Antibody Fv designs against catabolite repression HPr

Target, catabolite repression HPr from Eubacteriales: MLNYKVTVRNPSGLHLRPAGLLCGEAIKYKSSVTFQYDGGTANAKSVLSVLGACVKSGDEITLICDGEDEQAAIDALASLIESGLGE

Starting Fv: VH: QVQLVQSGAEVKKPGASVKVSCKASGYTFTDESIHWVRQAPGQGLEWMGRIYPGSGNTKYAPRLQDRVTMTRDTSTSTVYMELSSLRSEDTAVYYCARDSYEYSSIMAVWGQGTTVTVSS VL: DVVMTQSPLSLPVTLGQPASISCKSSQSLTNRLGNRYLNWFQQRPGQSPRRLIYKGSNRDSGVPDRFSGSGSGTDFTLKISRVEAEDVGVYYCMQSLELPRTFGQGTRLEIK

Folding the sequences together gives this model.
């Protein structure tokens, strides 16, 4: 299991297209991909779960990757978020 | 100042079990996984498994999963590796090593090693 | 499991001369983002392993710049530009692409 605190800095947060991009990347990995936010834990492989977390621009989340390819998973998801999720 | 300090050397008979401890200091114990790696005399390194102390979640090497158990005690910041049904080929130095993704420190901090000798 | 193969297994080197260690993997350790999941460790006599290089070519803090890592895909190299007496020990590559983590057999570096 690997975890990493990251700040969501793109204008839309984890809504709309950024939520879809996050989910689309997460499903490529065998590892579980979740994140902790102020209201709980979300499954990054479910767009509905991501949207339900209501993560806004400026919010801090903790990425959690657990499984066979966890290092590759956390590298990819952290890079995607830090690059602004397409915004 | 991150340190992993392991328990002392052990001598065991075949069929016994051994429990090696690894005490962590200098960081938040529950946030980072601890791996176990062993080295038989004159041999290379073999990954045994890892534990995440925050949840106690474990992953074991398939060759050892029937005999290895990893646990932790969050009150003492200590992980344990227990190997059962010991054989002479389990004679090795056993190391713990820490991950930290945030500091690019995947298996970068190691304990001093614990020698386990299995002999009749 | 990813099989890691090192060569040579024994490496006698004259003090001050370069050294080169090869590590080959049974599958690519470079992912589609260009990350290279290959690490190099040094084990001095009687000591715990020490990580030297991570993600193919990144030196850890305190590792002298005479150590360099290169390669991609299935072929990786550790180079020491000028071997010093303190470099004596066994060198291991390790893949961090997947679990279980797997190591090469080790390369014993000695001063001749």
């Amino acid at each position: 299991m690997l975890n990493y605190k990251v700040t969501v800095r793109n204008p839309s947060g984890l809504h709309l297209r950024p939520a879809g991009l996050l989910c689309g990347e997460a499903i490529k990995y065998k590892s579980s991909v979740t994140f902790q936010y102020d209201g709980g834990t979300a499954n990054a492989k479910s767009v509905l779960s991501v949207l339900g977390a209501c993560v806004k621009s400026g919010d801090e989340i903790t990425l959690i990757c657990d499984g066979e390819d966890e290092q590759a998973a956390i590298d990819a998801l952290a890079s995607l978020i830090e690059s602004g999720l397409g915004e | 100042q991150v340190q992993l300090v392991q328990s002392g050397a052990e001598v065991k008979k075949p069929g016994a079990s051994v429990k090696v401890s690894c005490k962590a200091s200098g960081y938040t114990f529950t946030d980072e996984s601890i791996h176990w790696v062993r080295q038989a005399p004159g041999q290379g390194l073999e990954w045994m498994g890892r534990i995440y102390p925050g949840s106690g979640n474990t992953k074991y090497a398939p060759r050892l999963q029937d005999r290895v158990t990893m646990t932790r005690d969050t009150s003492t910041s200590t992980v344990y590796m227990e190997l059962s049904s010991l054989r002479s080929e389990d004679t090795a130095v056993y190391y713990c090593a820490r991950d930290s993704y945030e500091y690019s420190s995947i298996m970068a901090v190691w304990g001093q090693g614990t020698t386990v000798t299995v002999s009749s | 499991d990813v099989v890691m193969t090192q060569s040579p297994l024994s490496l006698p080197v004259t003090l001050g001369q370069p050294a080169s260690i090869s590590c080959k993997s049974s599958q690519s350790l470079t992912n589609r983002l260009g990350n290279r999941y290959l690490n190099w460790f040094q084990q001095r006599p009687g000591q715990s392993p020490r990580r030297l290089i991570y993600k193919g070519s990144n030196r850890d803090s305190g590792v002298p710049d005479r150590f360099s890592g290169s390669g991609s895909g299935t072929d990786f190299t550790l180079k020491i530009s000028r071997v010093e007496a303190e470099d004596v020990g066994v060198y291991y590559c390790m893949q961090s692409l997947e679990l279980p983590r797997t190591f090469g057999q080790g390369t014993r570096l000695e001063i001749k």

The site spanned the target's N-terminal stretch (M1 to K5), an acidic segment (D66 to E70), the helix continuing to E82, and a patch around E25 and Y29. Binder residues carry H: or L: for the heavy or light chain, and target residues have no prefix. Numbering is sequential along each chain. All structures and outcomes here were computed, and none was measured. Each design was compared with its parent sequence, the best one up to that point.

Design 1 checked Y to N at position L:37, S to T at L:96 and L to N at L:97 in silico; it looked like a large downgrade. L:Y37 had rested against Q71, A72 and D75 and hydrogen-bonded to D75, while the other two only grazed the target. The variant could not be placed reliably. Losing the aromatic ring was a plausible but unisolated cause.

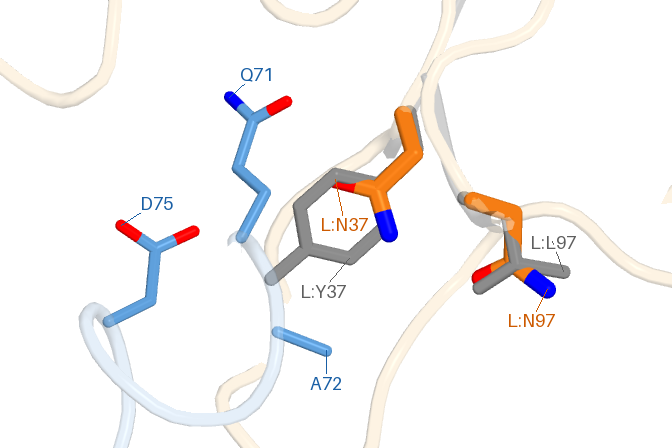
Y to N at L:37 and L to N at L:97, overlaid on the parent pose near Q71, A72 and D75, with old side chains gray, new ones orange and target residues blue. In every panel, a dashed line is a polar contact in that particular model; only those that persist from model to model count as bonds in the text.

Design 2, the variant with L to N at position L:99, was predicted to be a far weaker binder than the parent sequence. L:L99 had shared a backbone-to-backbone hydrogen bond with E68, and no dependable complex emerged afterward. Asparagine has the same backbone groups, so the leucine side chain may have helped seat the loop.

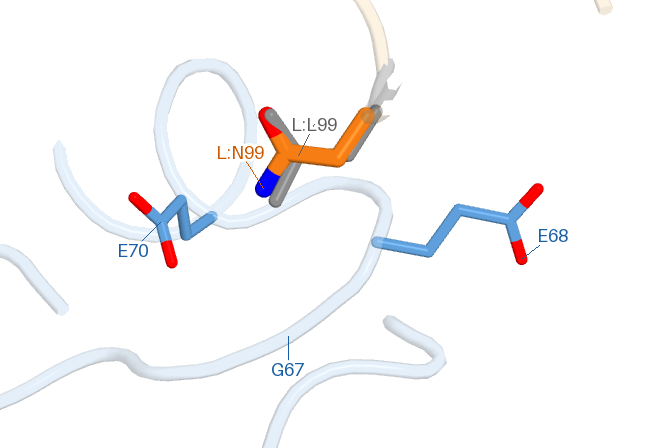
L to N at L:99, beside G67, E68 and E70.

In design 3, the predicted affinity conferred by R to T at position H:50 trailed that of the parent sequence by a wide margin. H:R50 had formed salt bridges with D66 and E70, which short, neutral threonine cannot make. That probably explained why the variant's placement became uncertain.

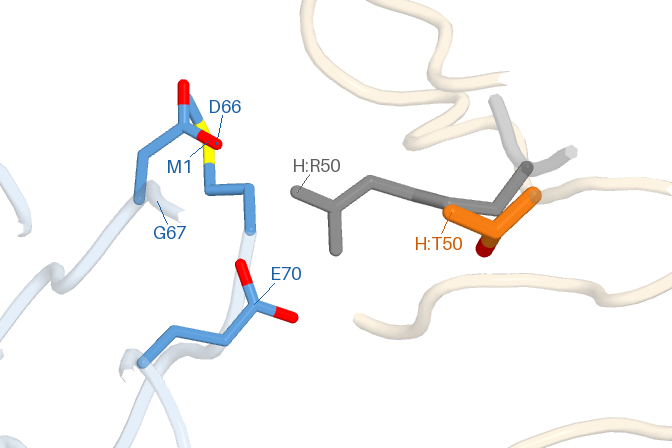
R to T at H:50, with M1, D66, G67 and E70.

Design 4, with Y to F at position L:37 and R to Y at L:101, was expected to bind more avidly than the parent sequence, and replaced it. L:F37 gave up the hydrogen bond to D75 and the packing against Q71, but still lay against A72 and D75. L:101 went from brushing Q71 to brushing E70 and Q71. Elsewhere, H:S104 gained contact with Y4 and a backbone hydrogen bond to Q71, and L:L33 reached E25, whose salt bridge with L:R32 was lost. The hydroxyl at L:37 seemed dispensable, though neither mutation could be credited alone.

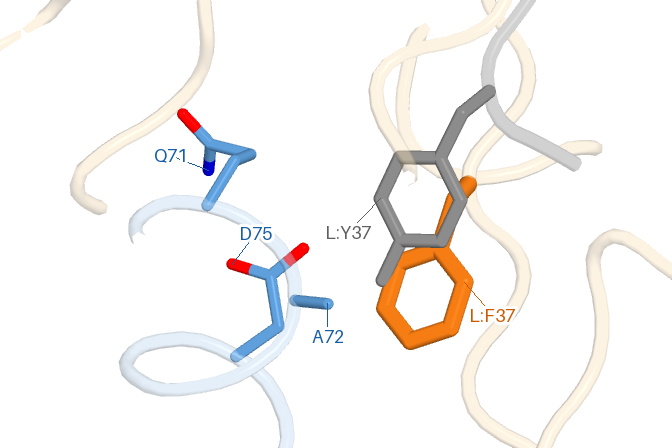
Y to F at L:37, beside Q71, A72 and D75.

With D to F at position H:99, I to Q at H:106 and N to L at L:35, design 5 likely ranked below the parent sequence as a predicted binder. The heavy-chain positions lost their faint contacts with target L2 and Q71. L:35 traded a hydrogen bond to S79 for packing against D75, A76 and S79, and H:S104 lost its bond to Q71. The added packing perhaps failed to repay those losses.

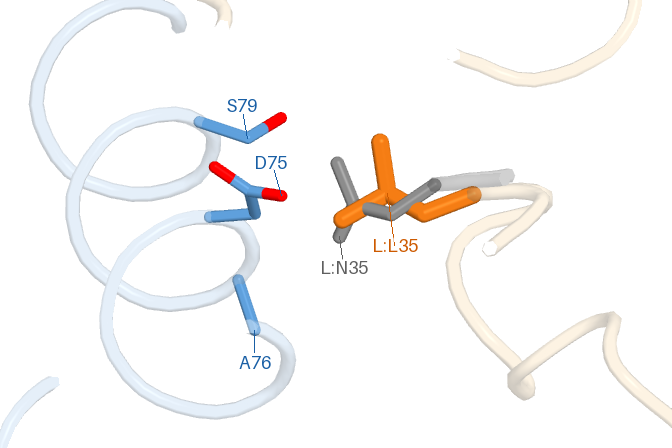
N to L at L:35, with D75, A76 and S79.

Design 6 brought S to T at position L:96. It helped predicted binding and was carried forward. Both residues sat against Q71, and L:F37 lost its packing against D75, so the contacts did not explain the gain. Threonine's extra methyl may have improved the fit or steadied the loop.

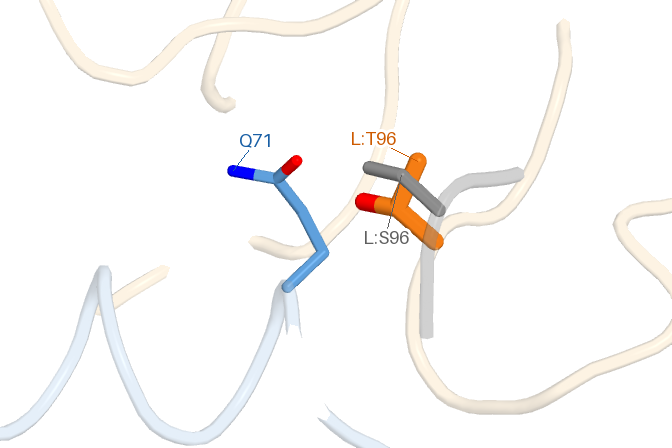
S to T at L:96, next to Q71.

Design 7 checked R to G at position H:50, E to Y at L:98 and L to F at L:99 in silico; it looked like a steep downgrade. No trustworthy pose was found. L:E98 had only skimmed E68 and D69, but H:R50 had paired with D66 and E70, and L:L99 had held E68. As in designs 2 and 3, the grip on the acidic segment was probably disturbed.

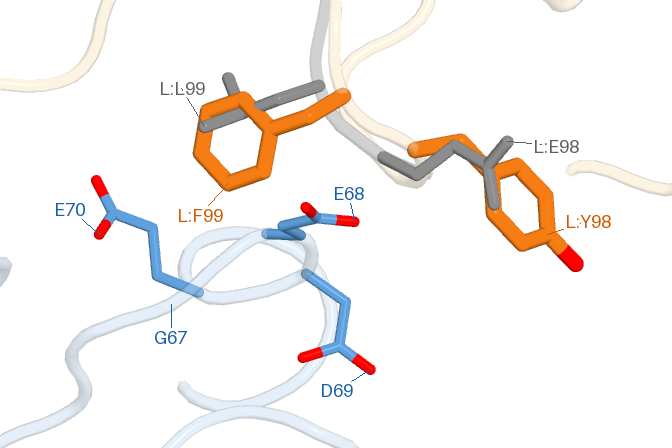
L to F at L:99 and E to Y at L:98, overlaid on the parent pose near G67, E68, D69 and E70.

Design 8, with L to N at position L:33, was expected to bind far less avidly than the parent sequence. Leucine had nestled against E25, A76 and L80, whereas asparagine only grazed A76 and S79. Hydrogen bonds from L:N31 to Y29 and from H:S104 to Q71 also disappeared. A polar amide appeared poorly suited to the nonpolar surface of A76 and L80.

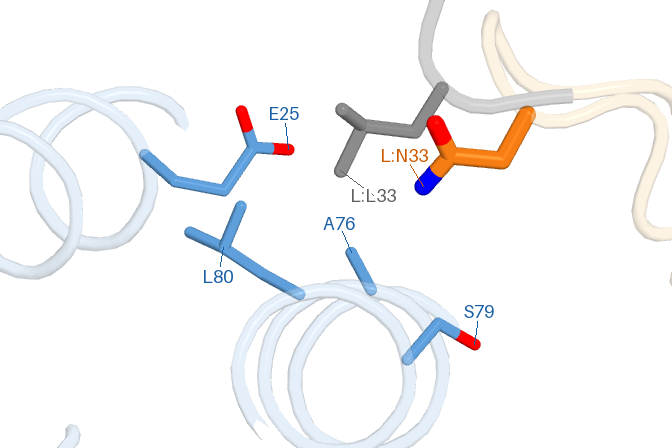
L to N at L:33, with E25, A76, S79 and L80.

With D to G at position H:99 and F to T at L:37, design 9 ranked far below the parent sequence in predicted binding. H:99 lost a marginal contact with target L2, and L:37 still met A72, so the contacts explained little. Threonine may have left the ring's space unfilled, or glycine may have loosened the heavy-chain loop.

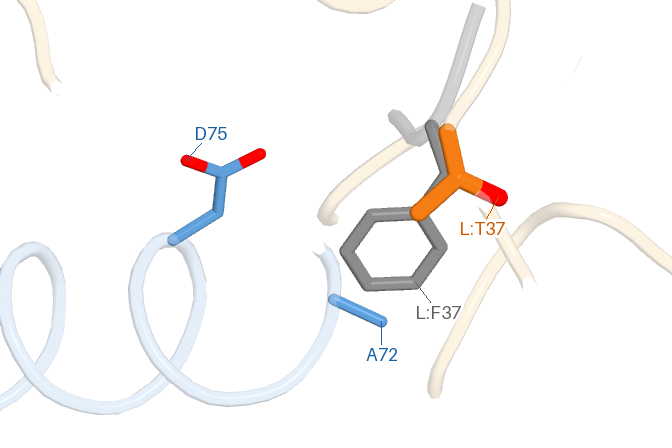
F to T at L:37, near A72 and D75.

Design 10 combined T to S at position L:96, E to Q at L:98 and Y to R at L:101. It badly hurt modelled binding. L:96 drew back from Q71, L:Q98 settled more closely against E68, and L:101 stayed at the fringe of E70 and Q71. L:N31 lost its bond to Y29. Undoing two retained mutations plausibly contributed, but their effects could not be separated from that of L:Q98.

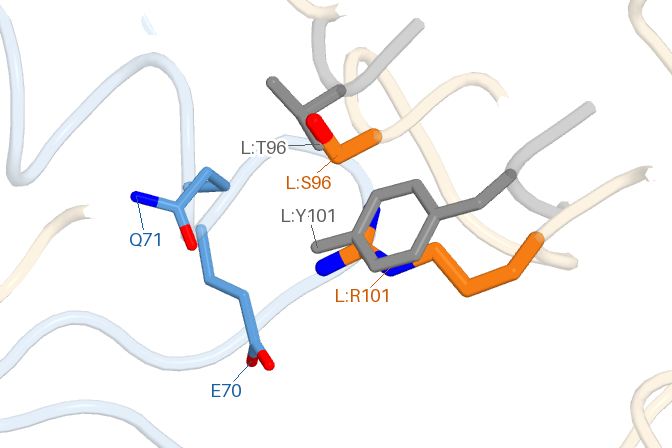
T to S at L:96 and Y to R at L:101, with E70 and Q71.

Design 11 checked L to S at position L:33 and N to S at L:35 in silico; it looked like a major downgrade. L:33 lost its packing against E25, A76 and L80, and L:35 lost contact with A76 and its hydrogen bond to S79. The serines merely brushed S79 and D75, respectively, and seemed too small to cover this helix face.

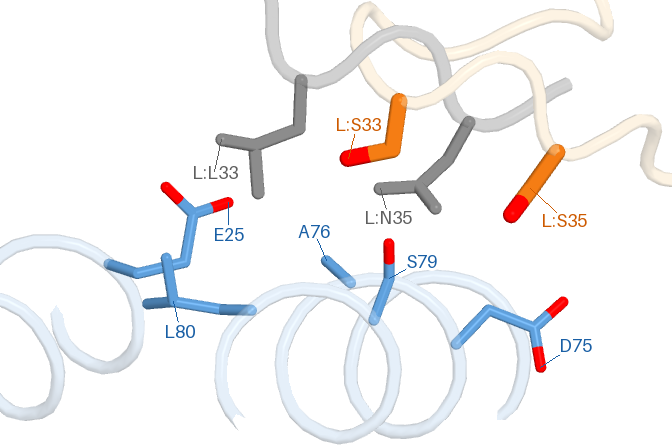
L to S at L:33 and N to S at L:35, with E25, D75, A76, S79 and L80.

Design 12, the variant with N to R at position H:57 and N to G at L:31, was computed to be a much weaker binder than the parent sequence. H:57 turned its hydrogen bond with D66 into a salt bridge, while L:31 lost its bond to Y29 and L:L33 left E25. Glycine may have unsettled the light-chain loop, and another arginine may have added little where H:R50 already engaged D66.

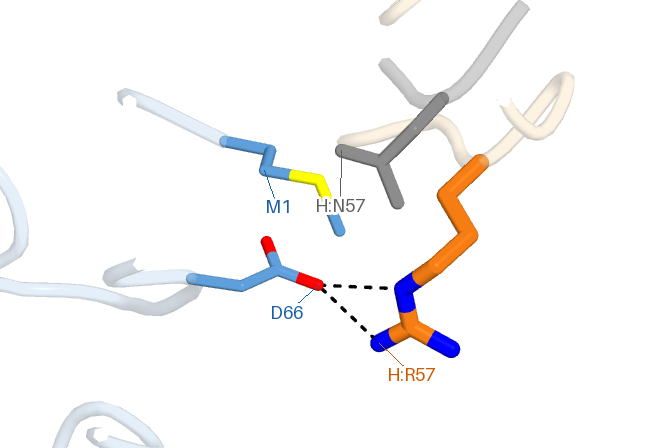
N to R at H:57, near M1 and D66.

In design 13, the predicted affinity conferred by R to T at position L:36 trailed that of the parent sequence. Neither residue touched the target consistently, yet the bond from L:N31 to Y29 vanished. This suggested an indirect effect through loop shape.

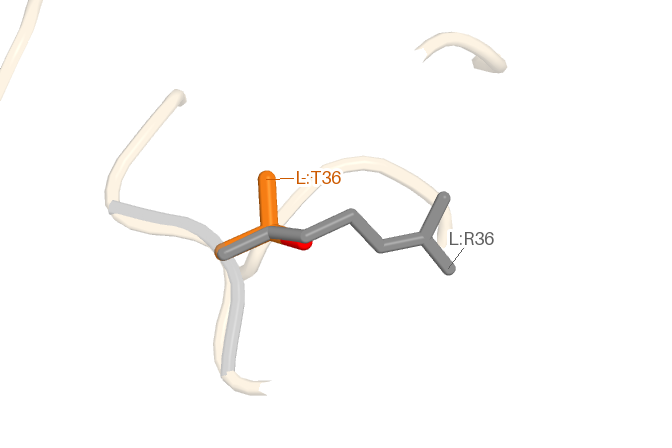
R to T at L:36, with no target residue near enough to draw.

Design 14, with S to Q at position H:104, L to Y at L:33 and N to Y at L:35, was expected to bind far less avidly than the parent sequence. H:S104 had lain against Y4 and made a backbone hydrogen bond to Q71, while the light-chain pair had covered E25, A76, S79 and L80. All three replacements were larger, so crowding was plausible, but the complex was too uncertain to show it.

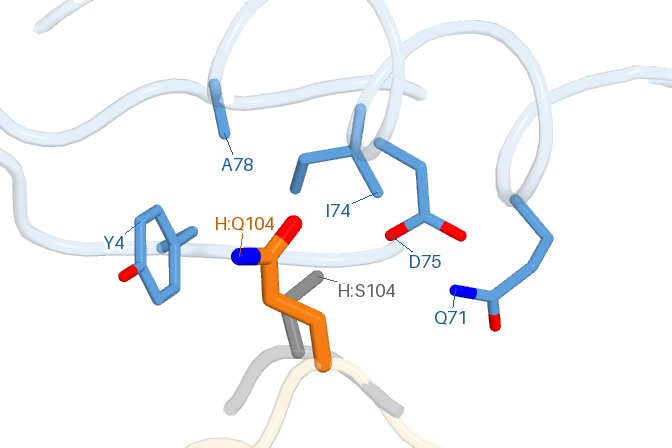
S to Q at H:104, with Y4, Q71, I74, D75 and A78.

With S to T at position H:105, I to P at H:106 and R to S at L:32, design 15 ranked above the parent sequence as a predicted binder, and was kept. Both heavy-chain positions touched Q71 lightly before and after. L:R32 had lacked a lasting contact, and serine just reached K28. D75 regained packing with L:F37 but lost its salt bridge with L:K55. The contacts left the cause open: proline may have stiffened the loop, or removing arginine may have eased repulsion near K28.

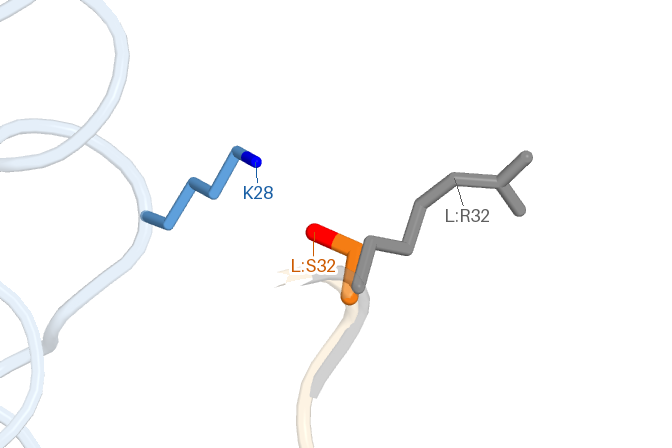
R to S at L:32, near K28.

Design 15 was the best overall, predicted to bind far better than the start. It carried H:T105, H:P106, L:S32, L:F37, L:T96 and L:Y101.

Final Fv: VH: QVQLVQSGAEVKKPGASVKVSCKASGYTFTDESIHWVRQAPGQGLEWMGRIYPGSGNTKYAPRLQDRVTMTRDTSTSTVYMELSSLRSEDTAVYYCARDSYEYSTPMAVWGQGTTVTVSS VL: DVVMTQSPLSLPVTLGQPASISCKSSQSLTNSLGNRFLNWFQQRPGQSPRRLIYKGSNRDSGVPDRFSGSGSGTDFTLKISRVEAEDVGVYYCMQTLELPYTFGQGTRLEIK

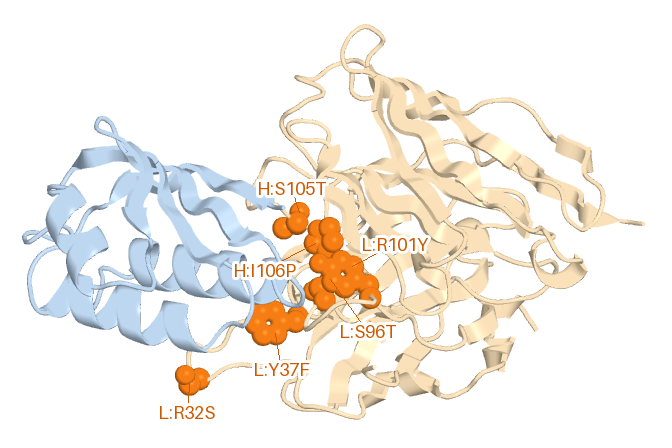
The final complex, with the target pale blue, the binder pale orange and side chains that differ from the start as orange spheres.

The predictions favored arginine at H:50 for D66 and E70, leucine at L:99 against E68, and leucine at L:33 over E25, A76 and L80. A single neutral polar replacement at any of these was very costly. They also preferred threonine to serine at L:96, against Q71. Less directly, combined mutations pointed to an aromatic ring at L:37 over A72 and D75, hydrogen-bonding asparagines at L:35 and H:57 for S79 and D66, and a small residue at H:104. H:S33 and H:Y52 engaged the N-terminal stretch but were never varied. Changes to avoid included stripping the positive charge from H:50, putting small polar residues at the leucine and aromatic positions, and altering L:R36 merely because it lacked contacts. Every design that introduced a glycine also fared poorly, although each carried other mutations.